Biochemist: The site on our target, a DUF6705 domain-containing protein from Flavobacteriales, mixes greasy side chains with charged ones and loop backbone. How does a nanobody cover the first without leaving polar groups stranded?

The target sequence is: MKKTAVLFSLFIASVSCTAQTLPLNTYLDDIPNNAYVKDLDNELKAYTGVYEASFENKKITLYLTKQENKIEKSINKTYFMDALVVKYVVKNASDSVLQDTKNITSNNNQLYSIATRAAQNEVTLLYSGTNCSVGWGVVILKKLNANQLSWEYRPNDIILDDATCPPGIDLTIYLPETKDLIFTKAFDFGEVRTK

The starting nanobody, numbered sequentially, is: QVQLVESGGALVQPGGSLRLSCAASGFIFRVYNVRWYRQAPGKEREWVAGMNGGSGSTSYEDSVKGRFTISRDDARNTVYLQMNSLKPEDTAVYYCNVNGYDSYWGQGTQVTVSS

Predicted starting complex, target first:
């Protein structure tokens, strides 16, 4: 009785499972789960800094930073991206703080970039909304020059359900609901050139 | 260019099921709410179901609660309406709506529920 076992080396062609690096603005359908949408052209740096504007007797301060490798969860998809992250402080005319998002860890009042249009000097931010996602929508920032951004906030309407958003919850939105509001840079974290 | 294209409308017997689809293109789909409306002959268009973007929270008109389910696939720019336990009063043209700062409408798909 002879049994010669011939071992065939089965070459299993492994599909590469390494995280893909994709350019900023890759369409969501083209982003695999766990891929990295990277700011390859360094578009976001030009927006970073601290900016101020006044609106309806309120002072608004924006803190724009670039976050690398930010986790993004869309319905049906999770991936990583470089993003402009915006924290903000709103003060009334008496300098009392009405809202401060610098240290918020909740999903509410998040404001971060989801798209750019480099030829138009434009960044689209997603605002997650206040309580119950009220006011969620987009903010369009346009770089007018080295020191100024224009602002347009486009809130979506939403349908509220009393079971999930009970009466008495504070639904205040402090973001300026306007367009063509000019934010002027107060601080620049870049180098100061001297001769 | 913005386009919304509904499909899945059909003639079905009472108690039957249908799934409507709406394919969207030409805009950033995930930053908008999605909604279904319907219009029966001789009546005004009425809201049926909605799904907010971001949070994904859903809401339904009272007469369809427990029978209809709205869903969306942001990667495929598609919204769905699963309709179960269909009744003759569900007979209507069903419209997909993508809603937020802007509002976009499809052309509609006919659903007919009769014996």
């Amino acid at each position: 009785m002879k049994k010669t076992a011939v071992l065939f080396s089965l070459f299993i062609a492994s599909v590469s499972c390494t995280a893909q690096t994709l350019p900023l603005n890759t369409y969501l359908d083209d982003i695999p789960n766990n891929a990295y949408v990277k700011d390859l052209d360094n578009e976001l740096k030009a927006y970073t800094g601290v900016y101020e504007a006044s609106f309806e007797n309120k002072k608004i301060t924006l803190y724009l930073t670039k976050q690398e490798n930010k986790i993004e969860k869309s319905i049906n998809k999770t991936y990583f991206m470089d993003a402009l992250v915006v924290k903000y402080v709103v003060k009334n005319a008496s300098d009392s703080v009405l809202q401060d998002t610098k240290n918020i860890t909740s999903n509410n009042n998040q404001l971060y970039s989801i798209a750019t249009r480099a030829a138009q000097n434009e960044v689209t931010l997603l605002y997650s909304g206040t309580n119950c996602s009220v006011g969620w929508g987009v903010v369009i920032l346009k770089k007018l020059n080295a020191n100024q951004l224009s602002w347009e906030y486009r809130p979506n309407d939403i349908i509220l359900d009393d079971a999930t958003c009970p009466p008495g919850i504070d639904l205040t939105i402090y973001l300026p609901e306007t367009k063509d509001l000019i934010f002027t840079k107060a601080f620049d974290f870049g180098e100061v050139r001297t001769k | 260019q913005v386009q919304l294209v509904e499909s899945g409308g059909a003639l079905v017997q009472p108690g039957g099921s249908l799934r409507l689809s709406c394919a969207a293109s030409g805009f950033i789909f995930r930053v908008y709410n999605v909604r279904w409306y319907r219009q029966a002959p001789g009546k005004e268009r009425e809201w049926v179901a909605g799904m907010n973007g971001g949070s994904g929270s859903t809401s339904y008109e009272d007469s369809v609660k427990g029978r209809f389910t709205i869903s969306r696939d942001d990667a495929r720019n598609t919204v769905y309406l699963q309709m179960n336990s269909l009744k003759p009063e569900d007979t209507a043209v069903y419209y997909c709506n993508v809603n937020g700062y802007d509002s976009y409408w499809g052309q509609g798909t006919q659903v007919t529920v009769s014996s």

Structural biologist: We can follow swaps in the nanobody, comparing each variant with the incumbent, the best design so far. All structures and changes in binding here are computed, not measured.

Biochemist: Take leucine in place of Val31 in CDR1, leucine in place of Gly56 in CDR2, and glutamine in place of Asn99 in CDR3.

Structural biologist: This variant is predicted to strengthen binding and becomes the incumbent. Leu31 keeps valine's contact with target Val138 and its backbone hydrogen bond to target Asn156, and also reaches target Ile114. Leu56 rests against target Ile75, which glycine only grazed. The longer Gln99 hydrogen-bonds to the backbone of target Asp157. Extra reach plausibly helps, though the credit is shared.

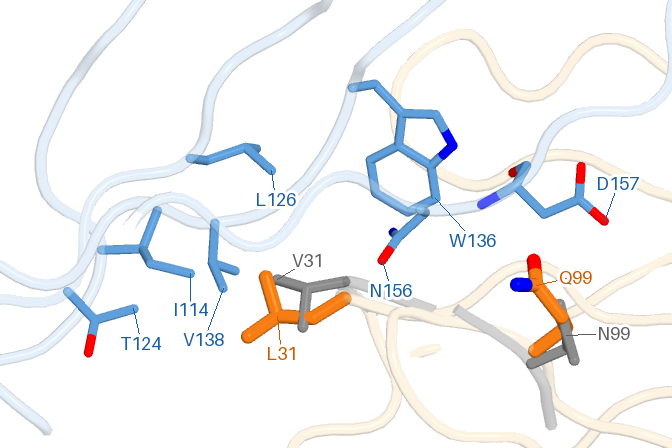
Leucine at 31 and glutamine at 99 near target Ile114, Val138 and Asp157, with old side chains gray, new ones orange and target residues blue. Each close-up shows one of several predicted models, with close polar atoms joined by dashes; the text counts only contacts that most of the models share.

Biochemist: What about isoleucine in place of Asn33 in CDR1, with leucine in place of Gly53 and threonine in place of Ser55 in CDR2?

Structural biologist: They are predicted to weaken binding sharply, leaving no reliable pose to inspect. Asn33 hydrogen-bonds to target Trp136 and the backbone of target Asp157, which isoleucine's side chain cannot do. Leucine may also crowd that tryptophan.

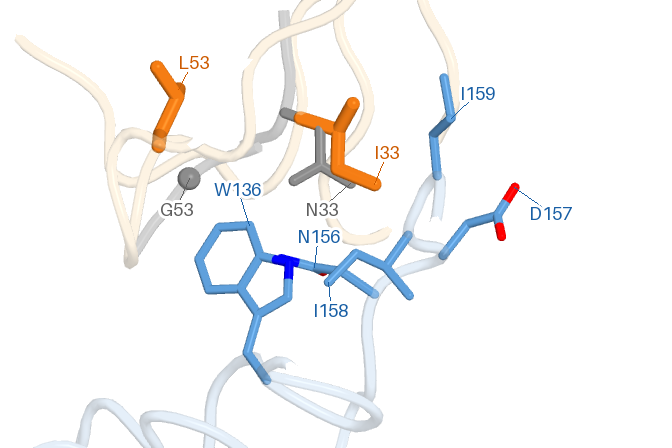
Isoleucine at 33 and leucine at 53, overlaid on the incumbent's pose near target Trp136 and Asp157.

Biochemist: And arginine in place of Asn33, histidine in place of Arg35, and asparagine in place of Gly100 in CDR3?

Structural biologist: That set is predicted to destabilize the complex greatly, and its placement is uncertain. Arginine can donate hydrogen bonds but may be too long for Asn33's niche. Histidine might also lose Arg35's contact with target Ile159.

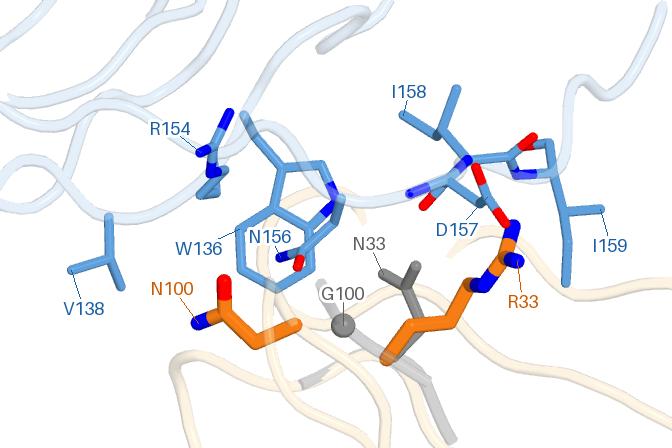
Arginine at 33 and asparagine at 100 near target Trp136, Asn156 and Asp157.

Biochemist: Suppose we have leucine in place of both Asn33 and Gly53, and glutamine in place of Gly100.

Structural biologist: Binding is predicted to weaken severely, with no dependable pose. Leucine is about asparagine's size but lacks its hydrogen-bonding amide. The two glycines only brush target Trp136 and Asn156, yet may have no room for side chains.

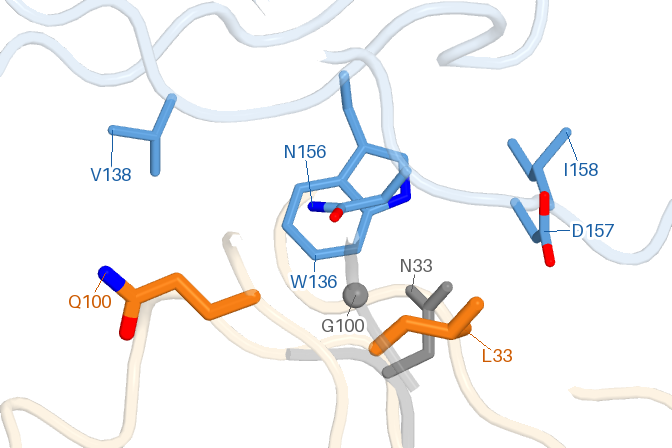
Leucine at 33 and glutamine at 100 near target Trp136, Asn156 and Asp157.

Biochemist: How about serine in place of Arg35, threonine in place of Asn52 in CDR2, and lysine in place of Tyr101 in CDR3?

Structural biologist: These are predicted to destabilize the complex badly, and no convincing arrangement emerges. Asn52 lies against target Ile158 and hydrogen-bonds to the backbone of target Ile159, so shortening both it and Arg35 may release that loop. Tyr101's contact with target Arg154 is also at stake.

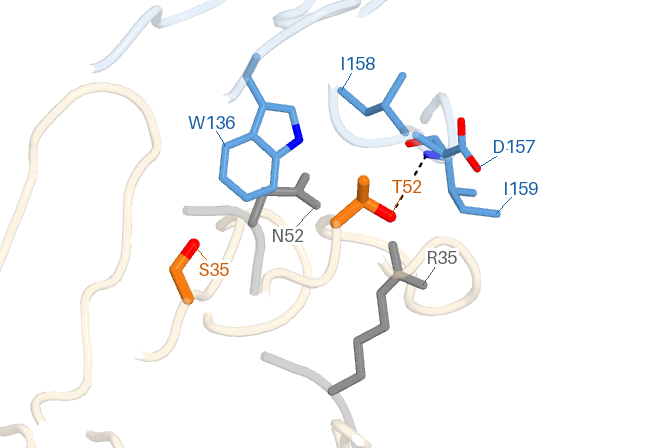
Threonine at 52 and serine at 35 near target Ile158 and Ile159.

Biochemist: Consider lysine in place of both Arg30 in CDR1 and Ser55, with glutamine in place of Ser59 in CDR2.

Structural biologist: The variant is predicted to weaken binding. Lys30 preserves the salt bridge to target Glu72 but loses arginine's packing against target Ile114, and Gln99 loses its bond to target Asp157. Lys55 and Gln59 gain hydrogen bonds to target Asn108 and the backbone of target Ile159, respectively, but these apparently don't compensate.

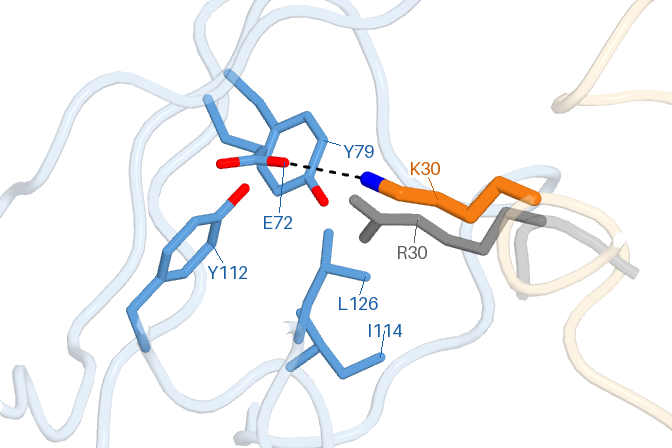
Lysine at 30 near target Glu72 and Ile114.

Biochemist: What happens with serine in place of Leu31, aspartate in place of Ser55, and arginine in place of Tyr101?

Structural biologist: Together they are predicted to stabilize the complex, and all three carry forward in a new incumbent. Ser31 gives up leucine's packing but keeps the backbone bond to target Asn156. Asp55 hydrogen-bonds to target Ser133, which serine hardly reached. Tyr101 lay against target Arg154 and bonded through its backbone to target Asn156. Arg101 instead makes a backbone bond to that arginine, leans on target Val138 and forms a salt bridge with target Glu152.

Biochemist: Don't the two arginines repel?

Structural biologist: They are close enough to. I infer that the new contacts outweigh that cost, though no swap is isolated.

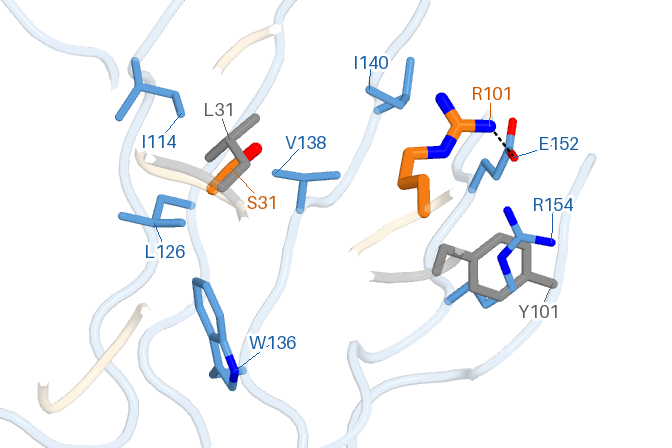
Arginine at 101 and serine at 31 near target Val138, Glu152 and Arg154.

Biochemist: Now take arginine in place of Asn33, histidine in place of Asp55, and asparagine in place of Gln99.

Structural biologist: This is predicted to weaken binding drastically, without a trustworthy pose. Asn33 and Gln99 both bond to the backbone of target Asp157, so changing both may leave it unpartnered. Asp55's bond to target Ser133 is at risk too.

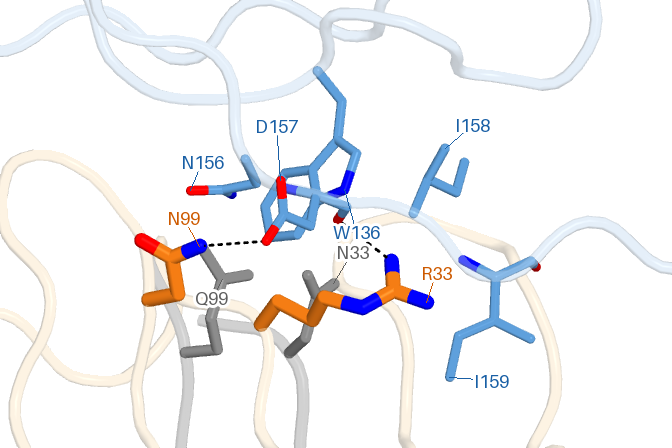
Arginine at 33 and asparagine at 99 near target Trp136 and Asp157.

Biochemist: And alanine in place of Gly53, leucine in place of Gly100, and glutamate in place of Asp102 in CDR3?

Structural biologist: The complex is predicted to be strongly destabilized, its geometry unresolved. All three original residues only skim the target, so lost contacts don't explain it. The glycines may permit a close approach or backbone angles that other residues disfavor.

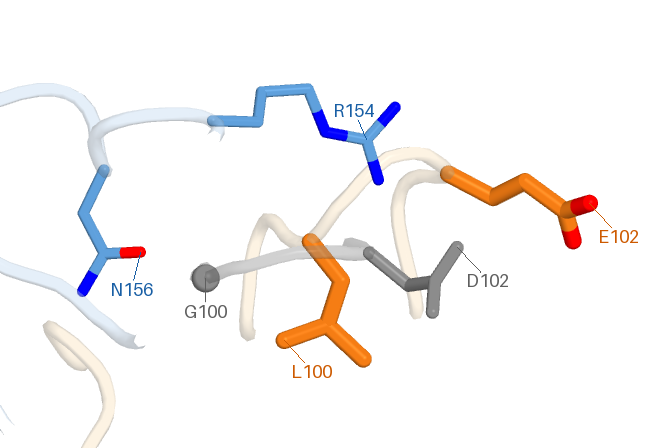
Leucine at 100 and glutamate at 102, overlaid on the incumbent's pose near target Arg154 and Asn156.

Biochemist: What of tyrosine in place of Arg30, and leucine in place of both Asn33 and Asn52?

Structural biologist: They are predicted to weaken binding greatly, and the nanobody finds no clear seat. In the incumbent, Arg30 pairs with target Glu72 and hydrogen-bonds to target Tyr112. Tyrosine lacks the charge, and the leucines cannot replace the asparagines' bonds to the target's backbone.

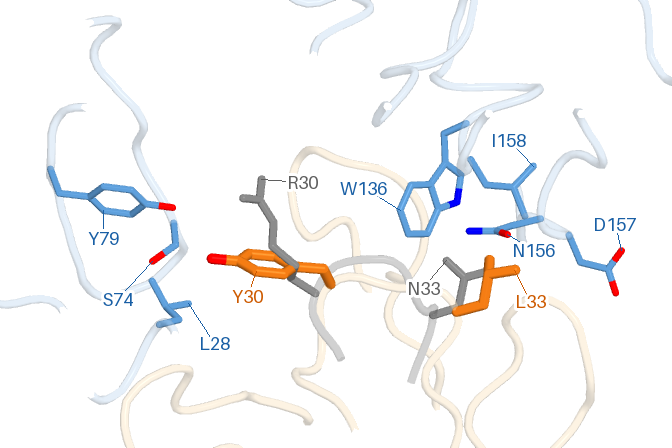
Tyrosine at 30 and leucine at 33, overlaid on the incumbent's pose near target Tyr79, Trp136 and Asp157.

Biochemist: Say we have proline in place of Ser31, glutamine in place of Asn33, and asparagine in place of Arg101.

Structural biologist: That combination is predicted to destabilize the complex severely, leaving the pose in doubt. Asparagine cannot form Arg101's salt bridge to target Glu152, and proline constrains a backbone that bonds to target Asn156. Glutamine keeps the amide at 33 but may overshoot its partners.

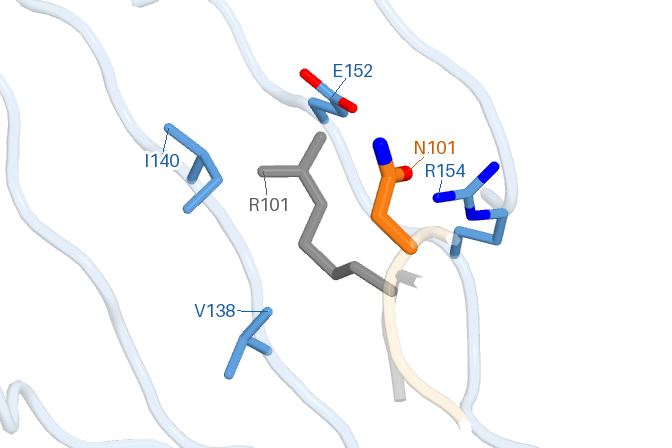
Asparagine at 101, overlaid on the incumbent's pose near target Glu152 and Arg154.

Biochemist: How do aspartate in place of Ser31, leucine in place of Asn33, and asparagine in place of Gln99 fare?

Structural biologist: Binding is predicted to weaken steeply, with no credible docking. Both side-chain bonds to target Asp157 are threatened again, and aspartate may put a charge by target Ile114 and Val138, where leucine once packed.

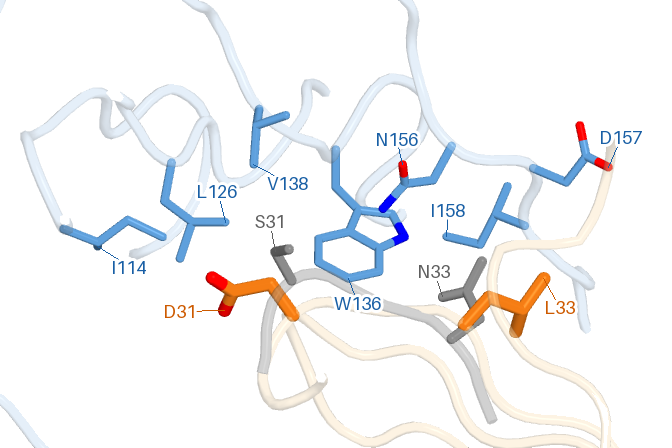
Aspartate at 31 and leucine at 33, overlaid on the incumbent's pose near target Ile114, Trp136 and Val138.

Biochemist: And arginine in place of Ser31, tyrosine in place of Asn52, and asparagine in place of Gly53?

Structural biologist: These are predicted to destabilize the complex heavily, and the orientation is unsettled. Each adds bulk, so crowding is plausible. A tyrosine ring is also unlikely to reproduce Asn52's bond to target Ile159.

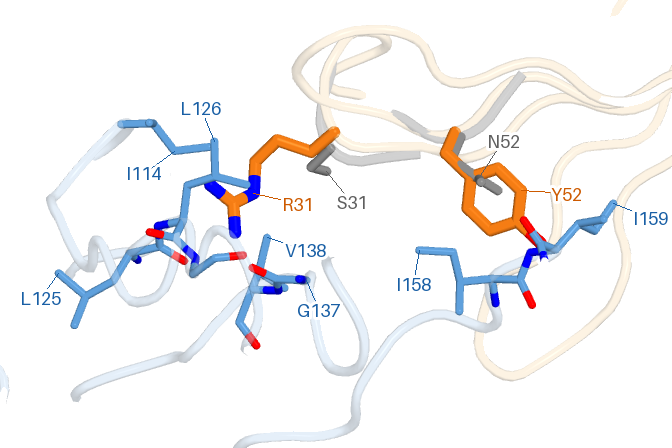
Arginine at 31 and tyrosine at 52, overlaid on the incumbent's pose near target Val138, Ile158 and Ile159.

Biochemist: Consider isoleucine in place of Arg30, tyrosine in place of Ser31, and methionine in place of Gly53.

Structural biologist: The trio is predicted to weaken binding substantially and yields no firm pose. Greasier side chains might seem suited to the area around target Ile114, but isoleucine forfeits the salt bridge to target Glu72, and the other two may not fit.

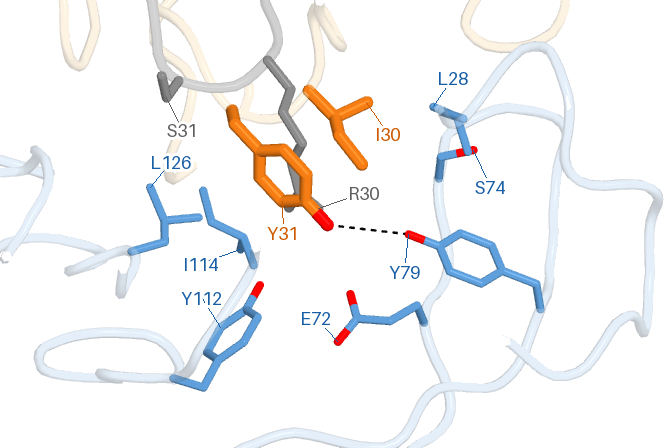
Tyrosine at 31 and isoleucine at 30 near target Glu72, Tyr112 and Ile114.

Biochemist: What about asparagine in place of Gly53, threonine in place of Asp55, and arginine in place of Gly100?

Structural biologist: The complex is predicted to be greatly destabilized, with no pose to rely on. Threonine may miss Asp55's bond to target Ser133, but serine was tolerated there, so I suspect the glycine swaps more.

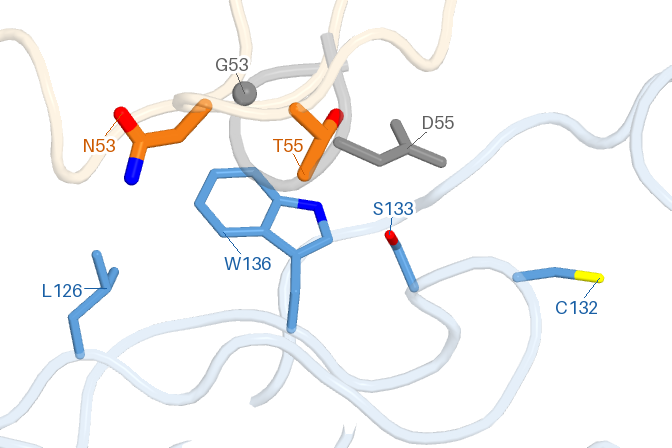
Threonine at 55 and asparagine at 53 near target Ser133 and Trp136.

Biochemist: And lysine in place of Gly53, with arginine in place of both Asp55 and Gly100?

Structural biologist: They are predicted to weaken binding dramatically, and the placement is ambiguous. Long cations replace both glycines and the partner of target Ser133. Since neutral replacements for those glycines also accompany large losses, size or backbone strain may matter more than charge.

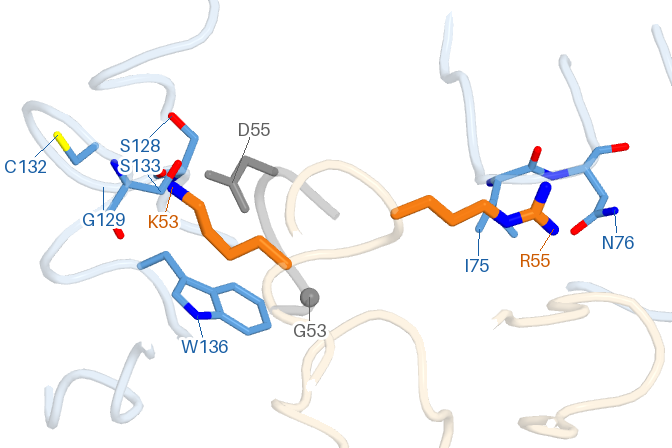
Lysine at 53 and arginine at 55, overlaid on the incumbent's pose near target Ser133 and Trp136.

Biochemist: Take serine in place of Arg30, asparagine in place of Ser31, and phenylalanine in place of Gly53.

Structural biologist: This is predicted to destabilize the complex profoundly, with no well-defined fit. Serine is probably too short for Arg30's partners, target Glu72 and Tyr112, while phenylalanine may collide with target Trp136.

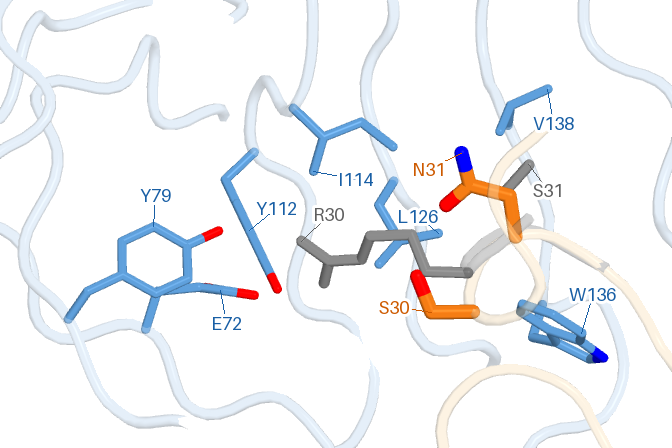
Asparagine at 31 and serine at 30, overlaid on the incumbent's pose near target Glu72, Tyr112 and Trp136.

Biochemist: What of proline in place of Ser31, and glutamate in place of both Arg101 and Asp102?

Structural biologist: Binding is predicted to weaken greatly, and the nanobody shifts. Glu101 loses the salt bridge to target Glu152, probably being repelled, and only grazes target Ile140 and Arg154. Glu102 makes no lasting contact. Pro31 meets target Leu126 but loses the bond to target Asn156, and Gln99 leaves target Asp157. The nanobody's Phe27, Ile28 and Phe29 pick up target Leu28, Tyr27 and Ile114, respectively, apparently a poor exchange.

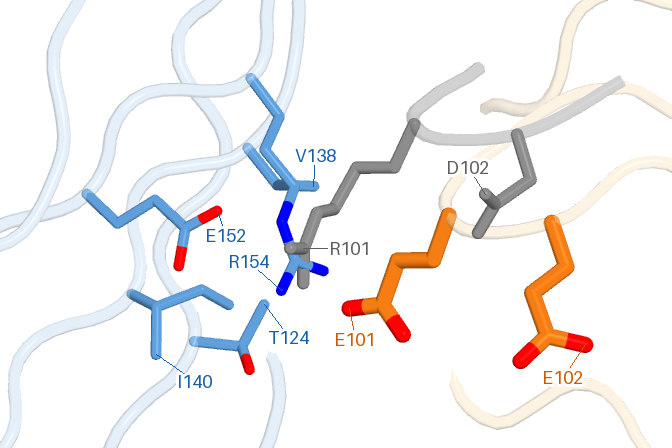
Glutamates at 101 and 102 near target Ile140, Glu152 and Arg154.

Biochemist: Which design comes out best overall?

Structural biologist: The incumbent with Ser31, Asp55, Leu56, Gln99 and Arg101. It is predicted to bind more strongly than the start, with moderate confidence in its interface.

Its sequence is: QVQLVESGGALVQPGGSLRLSCAASGFIFRSYNVRWYRQAPGKEREWVAGMNGGDLSTSYEDSVKGRFTISRDDARNTVYLQMNSLKPEDTAVYYCNVQGRDSYWGQGTQVTVSS

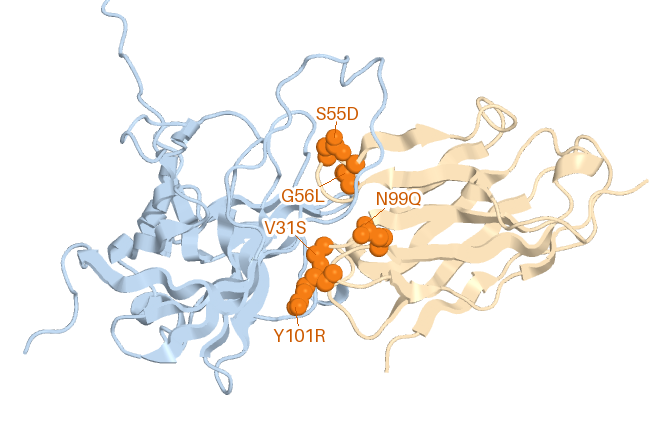
The whole final complex, with the target pale blue, the nanobody pale orange and side chains that differ from the start as orange spheres.

Biochemist: So what does this target want from a binder?

Structural biologist: The predictions favor short amides at nanobody positions 33 and 52 and a longer one at 99, bonding to the backbone of the target's loop from Asp157 to Ile159, with Asn33 also engaging target Trp136. They favor arginines at 30 and 101, facing target Glu72 and Glu152, and aspartate at 55 for target Ser133. For packing, the nanobody's Arg35 and framework Trp47 cover target Ile159, while Leu56 and framework Arg72 and Asp74 meet target Ile75. Position 31 accepts valine, leucine or serine, each keeping the backbone bond to target Asn156.

Avoid replacing Asn33 or Asn52, adding side chains at Gly53 or Gly100, removing the positive charge at 30, or putting proline at 31 or an acid at 101. Since the swaps always come in groups, each preference is an inference.